Target, a zinc finger CHC2-type domain-containing protein from Eubacteriales: MKVINAAVIDKIKEFNNIEDVIGENIKLEKKGASYTGLCPFHKEKTPSFHVNSKDGYYKCFGCGEAGDVITFIEKYKNYSFQEAVEYLADRANITLQEASVKKKLKMIS

Starting nanobody, numbered sequentially along the chain: QVQLVESGGGLVQAGDSLRLSCAASGRTSKIQSSAWFRQAPGKEREFVAAISLIFGSTYYADSVRGRFTISKDNAKNTVNLRMNSLKSEDTAIYYCAASYYLRAGGPLEEEQVDYWGQGTQVTVSS

Folding the sequences together gives this model.
């Protein structure tokens, strides 16, 4: 049980550049201030997958799939939210703290 | 640190409409998504509706689609839920939720929620 709060999410997104993470998995070309490529989430021949590195999101104009770097990992690797956060934390050498049993029960309520 | 305060709950008759508001304060600039959840007595809390604050896209649970509308009021820094054609099954405590997690076109899971409001009661009598 890992603590995943706003500070952790912020740090994950700061230390995992979305264009680097996505570019390790699919081919991207830099087009001005953004990156483009073929969408990995639907079949297409014309690039419609866009990565906005400044604001830290991707959007496919073909299928509508969009999100941040965590969402990309969830979808691309078929990970849960917790698994995607843990993957990106490990990639960036971020240590996640364990939640106590009492704190975990409070967070669920 | 973000604080969320719901308002607009109450007792209404089946078929009525009600509008819930969620006011956000504190360090709100990094919030990427907002949602409404609800919890009926004796049941687990369930997702109702979500809005991407970046993309403006919305997503609804099947049980409320077509009856409820989630929206954002940028001038008031609020997220609203307009509930039409209310049913007794809609009786619950309604919670506002905010997240730093960004996703378009899908629900928000409880583990992705970073901040919760205290909740507002909605009671629909037949």
């Amino acid at each position: 049980m890992k603590v995943i709060n706003a500070a952790v999410i912020d740090k994950i997104k700061e230390f995992n550049n979305i264009e680097d993470v996505i570019g390790e998995n699919i081919k991207l070309e830099k087009k001005g201030a953004s990156y483009t490529g073929l969408c990995p989430f639907h079949k297409e021949k014309t690039p419609s997958f866009h990565v906005n590195s400044k604001d830290g999101y991707y959007k496919c104009f073909g299928c509508g799939e969009a999100g941040d770097v965590i969402t990309f990992i969830e979808k691309y690797k078929n990970y849960s939210f917790q698994e995607a956060v843990e993957y990106l934390a490990d990639r960036a050498n971020i240590t996640l703290q364990e939640a106590s049993v009492k704190k975990k029960l409070k967070m669920i309520s | 640190q973000v604080q969320l305060v719901e308002s607009g709950g109450g007792l209404v008759q089946a078929g009525d409409s009600l509008r819930l508001s969620c006011a956000a304060s504190g360090r709100t600039s990094k919030i990427q998504s907002s949602a409404w959840f609800r919890q009926a007595p004796g049941k687990e809390r369930e997702f109702v509706a979500a809005i991407s604050l970046i993309f403006g896209s919305t997503y609804y649970a099947d049980s409320v689609r077509g009856r409820f509308t989630i929206s954002k009021d940028n001038a008031k820094n609020t997220v609203n839920l307009r509930m039409n054609s209310l049913k007794s099954e809609d009786t619950a405590i309604y919670y506002c939720a905010a997240s730093y997690y960004l996703r378009a076109g899908g629900p928000l899971e409880e583990e992705q929620v970073d901040y919760w409001g205290q909740g507002t009661q909605v009671t629909v009598s037949s």

All structures and outcomes here are computed, and none comes from a measurement.

## Variant 1

Q: What is the predicted binding outcome of Y100->L in the binder's CDR3?

A: An improvement. Like tyrosine, leucine rests against target A6 and I9 and hydrogen-bonds through its backbone to K13, so the ring seems unnecessary. Binder L102 also gains contact with target Y57. This variant becomes the reference, the best design so far, on which further replacements are made.

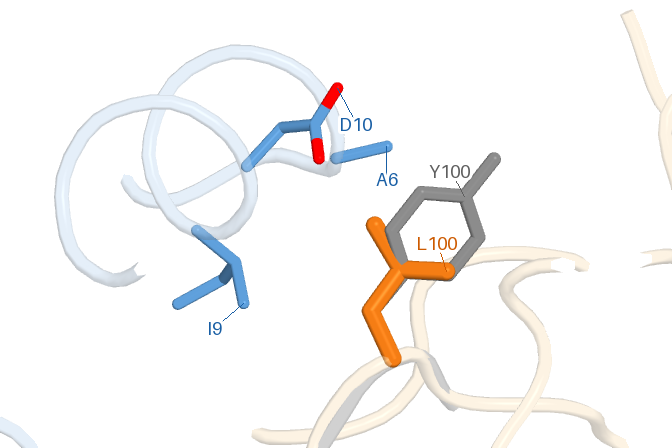
Y100->L beside target A6, I9 and D10, with the old side chain gray, the new one orange and the target blue. Dashes in these pictures mark polar contacts in a single prediction; the text follows the consensus of the predictions, so the two can differ.

## Variant 2

Q: What is L100->T expected to do to the interaction?

A: It loosens it greatly. The binder can no longer be placed reliably. Short, polar threonine may cover target A6 and I9 less well than leucine, which stays.

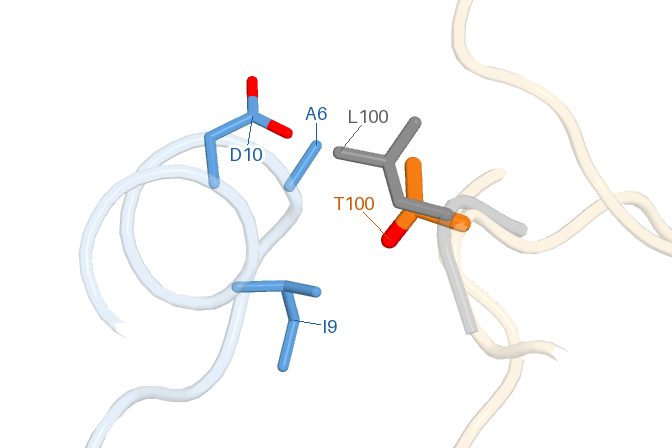
L100->T beside target A6, I9 and D10.

## Variant 3

Q: Is Y101->E in CDR3 harmful or helpful to the modelled complex?

A: Very harmful. Tyrosine lies against target I70, T71, E74 and F81 and hydrogen-bonds to E74. Glutamate yields no trustworthy pose, perhaps because its charge suits neither the hydrophobic residues nor E74.

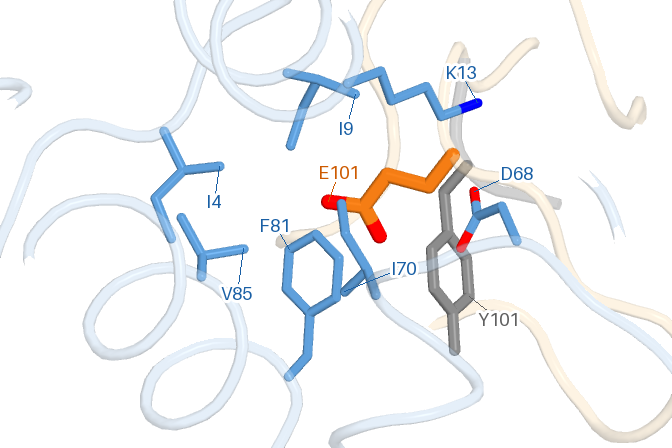
Y101->E laid onto the reference pose, near target I9, D68, I70 and F81.

## Variant 4

Q: How does predicted binding change with Y101->H/R103->S?

A: It falls. Histidine touches target I70, T71 and F81 and hydrogen-bonds to D68, T71 and E74. Serine gives up arginine's contact with target T71, and binder A104 loses its backbone bond to target A66. The new hydrogen bonds apparently do not compensate, though neither replacement can be blamed alone.

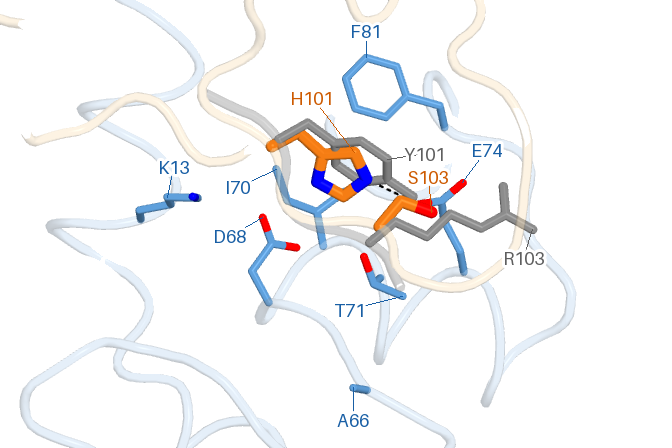
Y101->H/R103->S with target A66, D68, T71 and E74.

## Variant 5

Q: What does F55->Y in CDR2 do to the computed interaction?

A: It loosens it sharply. Phenylalanine sits against target Y57, K59 and A66, whereas tyrosine leaves the binding geometry uncertain. The added hydroxyl may be hard to accommodate there.

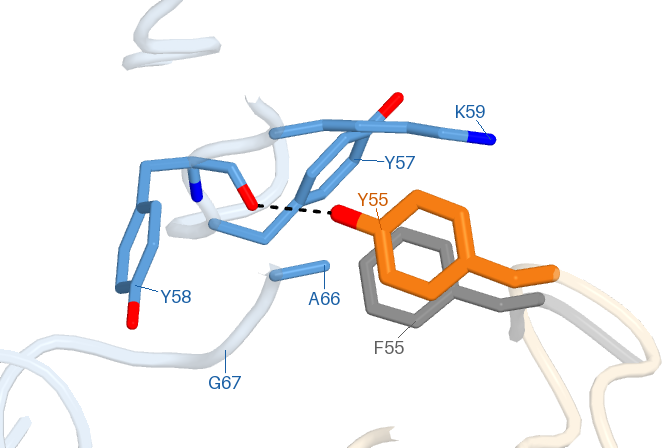
F55->Y beside target Y57, K59 and A66.

## Variant 6

Q: Is Q112->V in CDR3 predicted to harm or help the complex?

A: To harm it badly. Glutamine leans on target F81, and no dependable pose emerges with valine. Its shorter, branched side chain may fail to reach the ring.

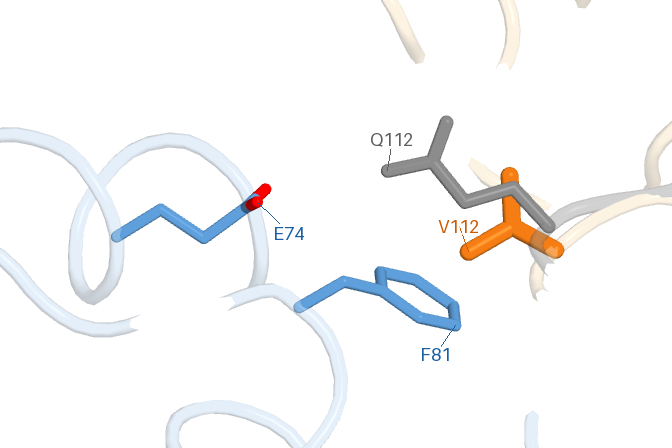
Q112->V laid onto the reference pose, near target E74 and F81.

## Variant 7

Q: What binding outcome is expected from Y101->I?

A: An improvement. Isoleucine gives up the hydrogen bond to target E74 and settles against I9 and F81. Binder R103 now forms a salt bridge with target E74 and escapes the like charge of K75. A compact hydrophobic residue plausibly suits this patch while leaving E74 available. The reference now carries I101.

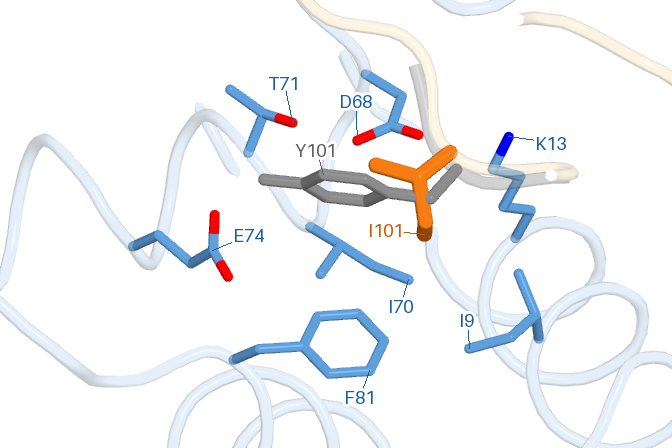
Y101->I among target I9, I70, E74 and F81.

## Variant 8

Q: What does L102->A/D114->S in CDR3 do to the modelled interaction?

A: It tightens it greatly. Alanine drops leucine's contacts with target Y57 and G67 but keeps the backbone hydrogen bonds to D68 and T71. Binder F55 trades contact with target K59 for G67, possibly using the vacated room. Serine still touches target A6, without aspartate's hydrogen bond to its backbone. Their contributions cannot be separated, and both replacements enter the reference.

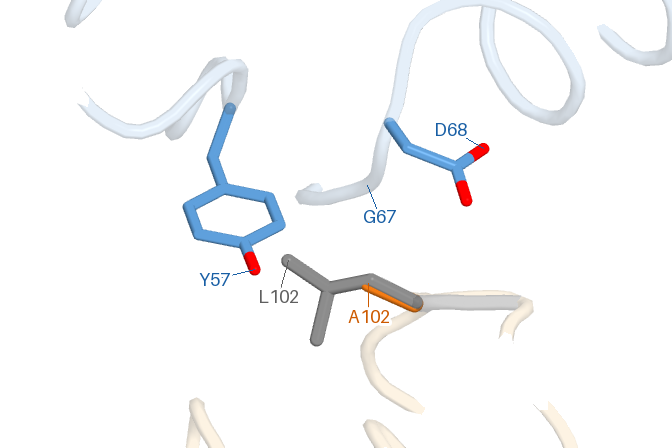
L102->A beside target Y57, G67 and D68.

## Variant 9

Q: Is S33->T in CDR1 harmful or helpful to the predicted complex?

A: Neither; it is roughly neutral. Serine and threonine both lack any lasting contact with the target, and the reference keeps S33.

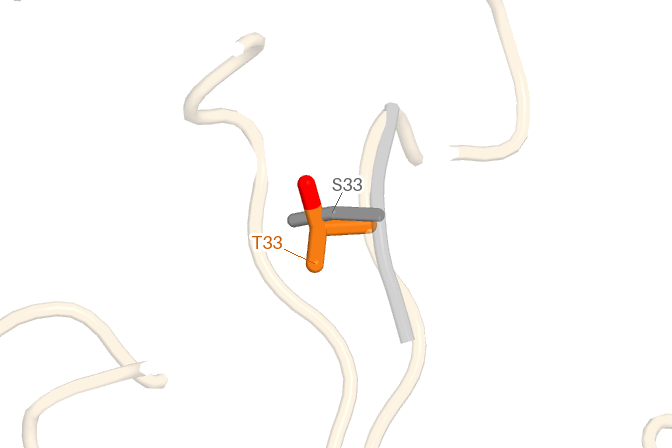
S33->T, with no target residue near enough to draw.

## Variant 10

Q: What is the computed binding outcome of F55->N/E111->Q?

A: A large reduction. Phenylalanine covers target Y57, A66 and G67, while asparagine only grazes A66. Glutamine keeps the contact with target F81 and adds a hydrogen bond to Q82, and binder I54 and A102 also gain contacts. Lost aromatic packing may outweigh these gains, but the pair does not isolate the cause.

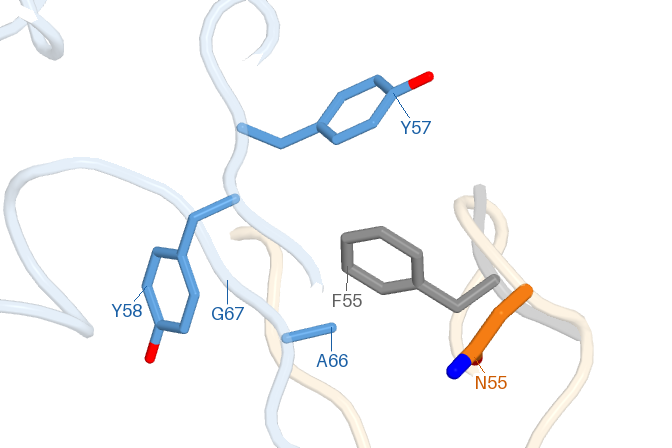
F55->N beside target Y57, A66 and G67.

## Variant 11

Q: What is A102->Y predicted to do to the interaction?

A: It loosens it considerably. Tyrosine keeps the backbone bonds and spreads over target Y57, A66 and G67. Binder F55 loses target A66 and G67 and returns to K59, suggesting that the two binder side chains compete for one surface.

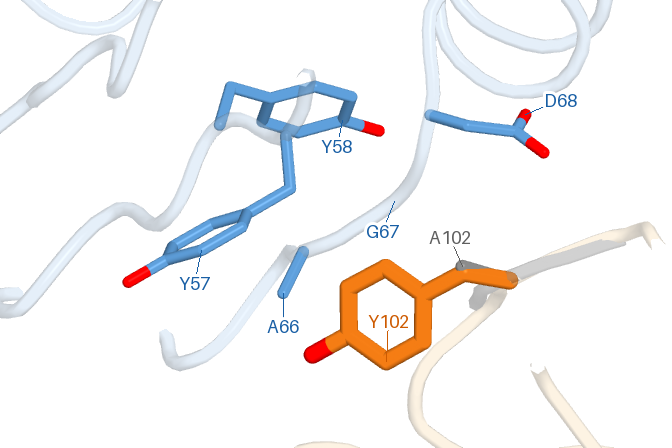
A102->Y with target Y57, A66, G67 and D68.

## Variant 12

Q: Is I101->Y harmful or helpful to the modelled complex in the current reference?

A: Harmful. Isoleucine here touches target I9, I70 and F81. Tyrosine loses I9 and hydrogen-bonds to target T71 and E74, while binder R103 loses its salt bridge and again lies near target K75. This supports the reading of variant 7.

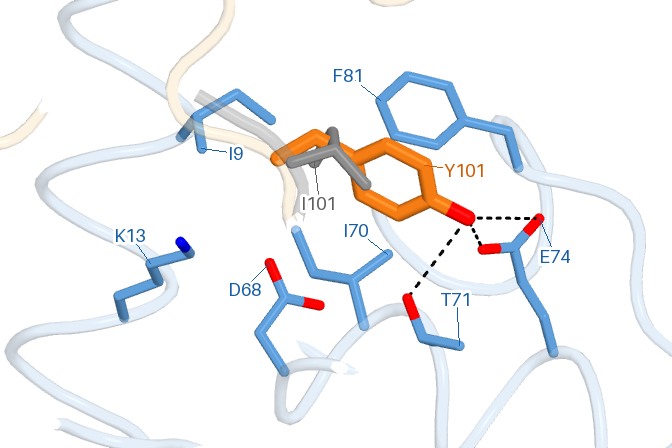
I101->Y among target I9, T71, E74 and F81.

## Variant 13

Q: What is the expected binding outcome of Y115->F in CDR3?

A: No meaningful shift. Either ring rests on target A6, so the hydroxyl appears dispensable. The reference retains Y115.

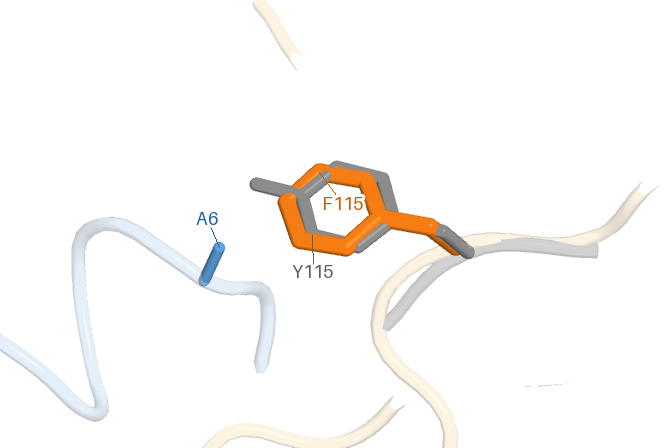
Y115->F beside target A6.

## Variant 14

Q: What does I101->S/E111->L do to the predicted interaction?

A: It loosens it. Isoleucine's hydrophobic packing gives way to glancing contact with target K13, D68, T71 and F81. Leucine keeps target F81 and adds Q82. Binder R103 nears target K75, and binder K30 stops packing against target D10. Serine probably underfills the patch, although leucine may share responsibility.

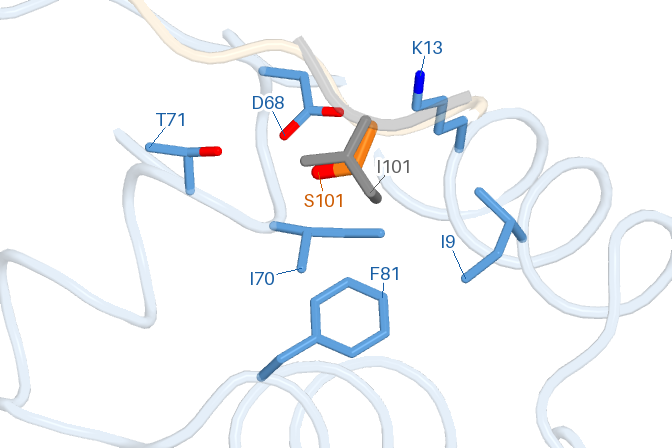
I101->S among target I9, K13, I70 and F81.

## Variant 15

Q: Is A102->D harmful or helpful to the computed complex?

A: Very harmful. No convincing arrangement is found. Alanine sits directly against target D68, so an aspartate there would probably be repelled.

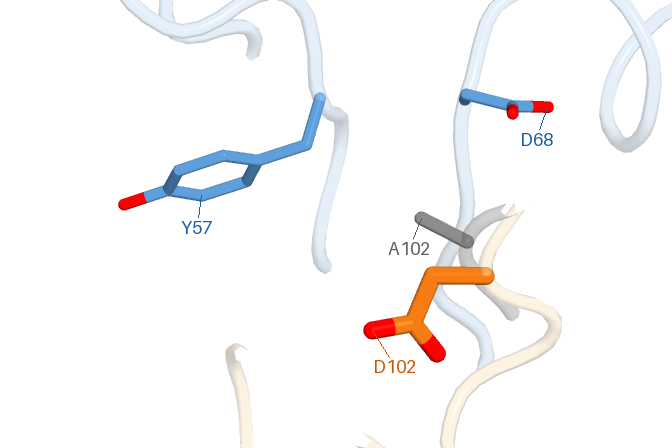
A102->D beside target Y57 and D68.

## Variant 16

Q: What binding outcome is predicted for E111->Y?

A: A large reduction. Both side chains touch target F81, though binder I101 loses contact with target I70. The contacts do not clearly explain so large a drop.

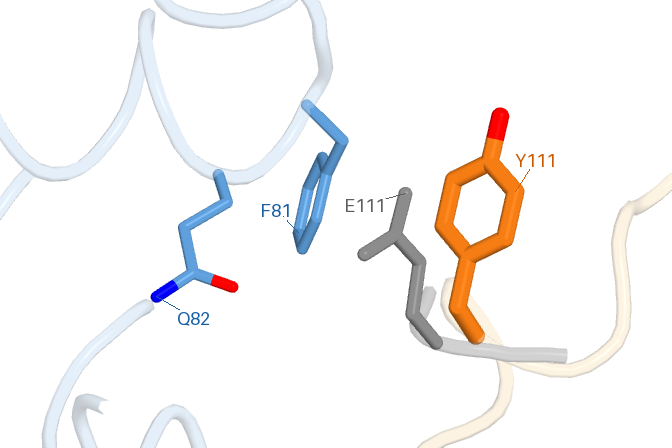
E111->Y beside target F81 and Q82.

## Variant 17

Q: What does F55->Y do to the modelled interaction in the current reference?

A: It loosens it. Tyrosine keeps target A66 and G67 and hydrogen-bonds to the backbone of Y58 and G67, but loses phenylalanine's contact with Y57. The polar bonds seem a poor exchange for that packing, and F55 stays.

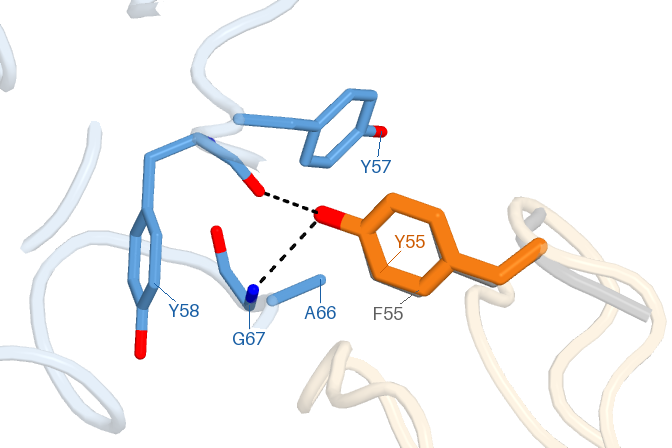
F55->Y with target Y57, Y58, A66 and G67.

## What the target wants

The best design carries Y100->L/Y101->I/L102->A/D114->S and is predicted to bind far better than the starting nanobody.

Its sequence: QVQLVESGGGLVQAGDSLRLSCAASGRTSKIQSSAWFRQAPGKEREFVAAISLIFGSTYYADSVRGRFTISKDNAKNTVNLRMNSLKSEDTAIYYCAASLIARAGGPLEEEQVSYWGQGTQVTVSS

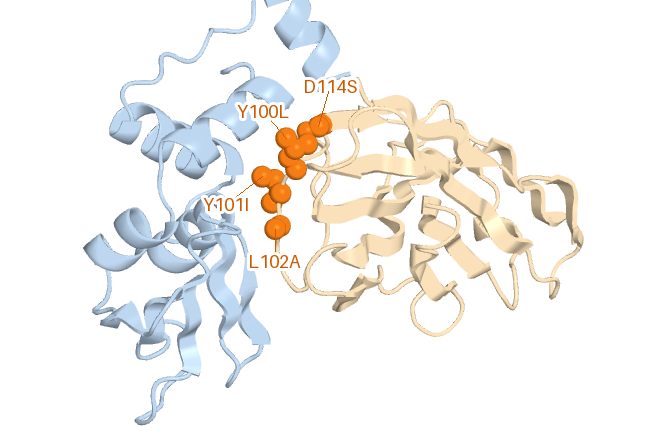
The final complex, with the target pale blue, the binder pale orange and the replaced side chains as orange spheres.

The predictions favor an interface carried mainly by CDR3, with aliphatic side chains on the target's helices: leucine at binder 100 against target A6 and I9, and isoleucine at 101 against target I9, I70 and F81. They favor a small, uncharged residue at binder 102, whose backbone bonds to target D68 and T71, although alanine's gain is seen only together with S114.

Around this core, they favor keeping binder F55 on target Y57, A66 and G67, and binder E111 and Q112 on target F81. The best design also has salt bridges from binder R103 to target E74 and from binder K30 to target D10, though neither residue is replaced alone. Binder positions 33 and 115 tolerate the conservative replacements tried.

In the binder, the predictions argue against polar residues at 100 and 101, bulk or negative charge at 102, tyrosine at 55 or 111, and valine at 112. Variants that gain hydrogen bonds while giving up hydrophobic packing repeatedly fare worse.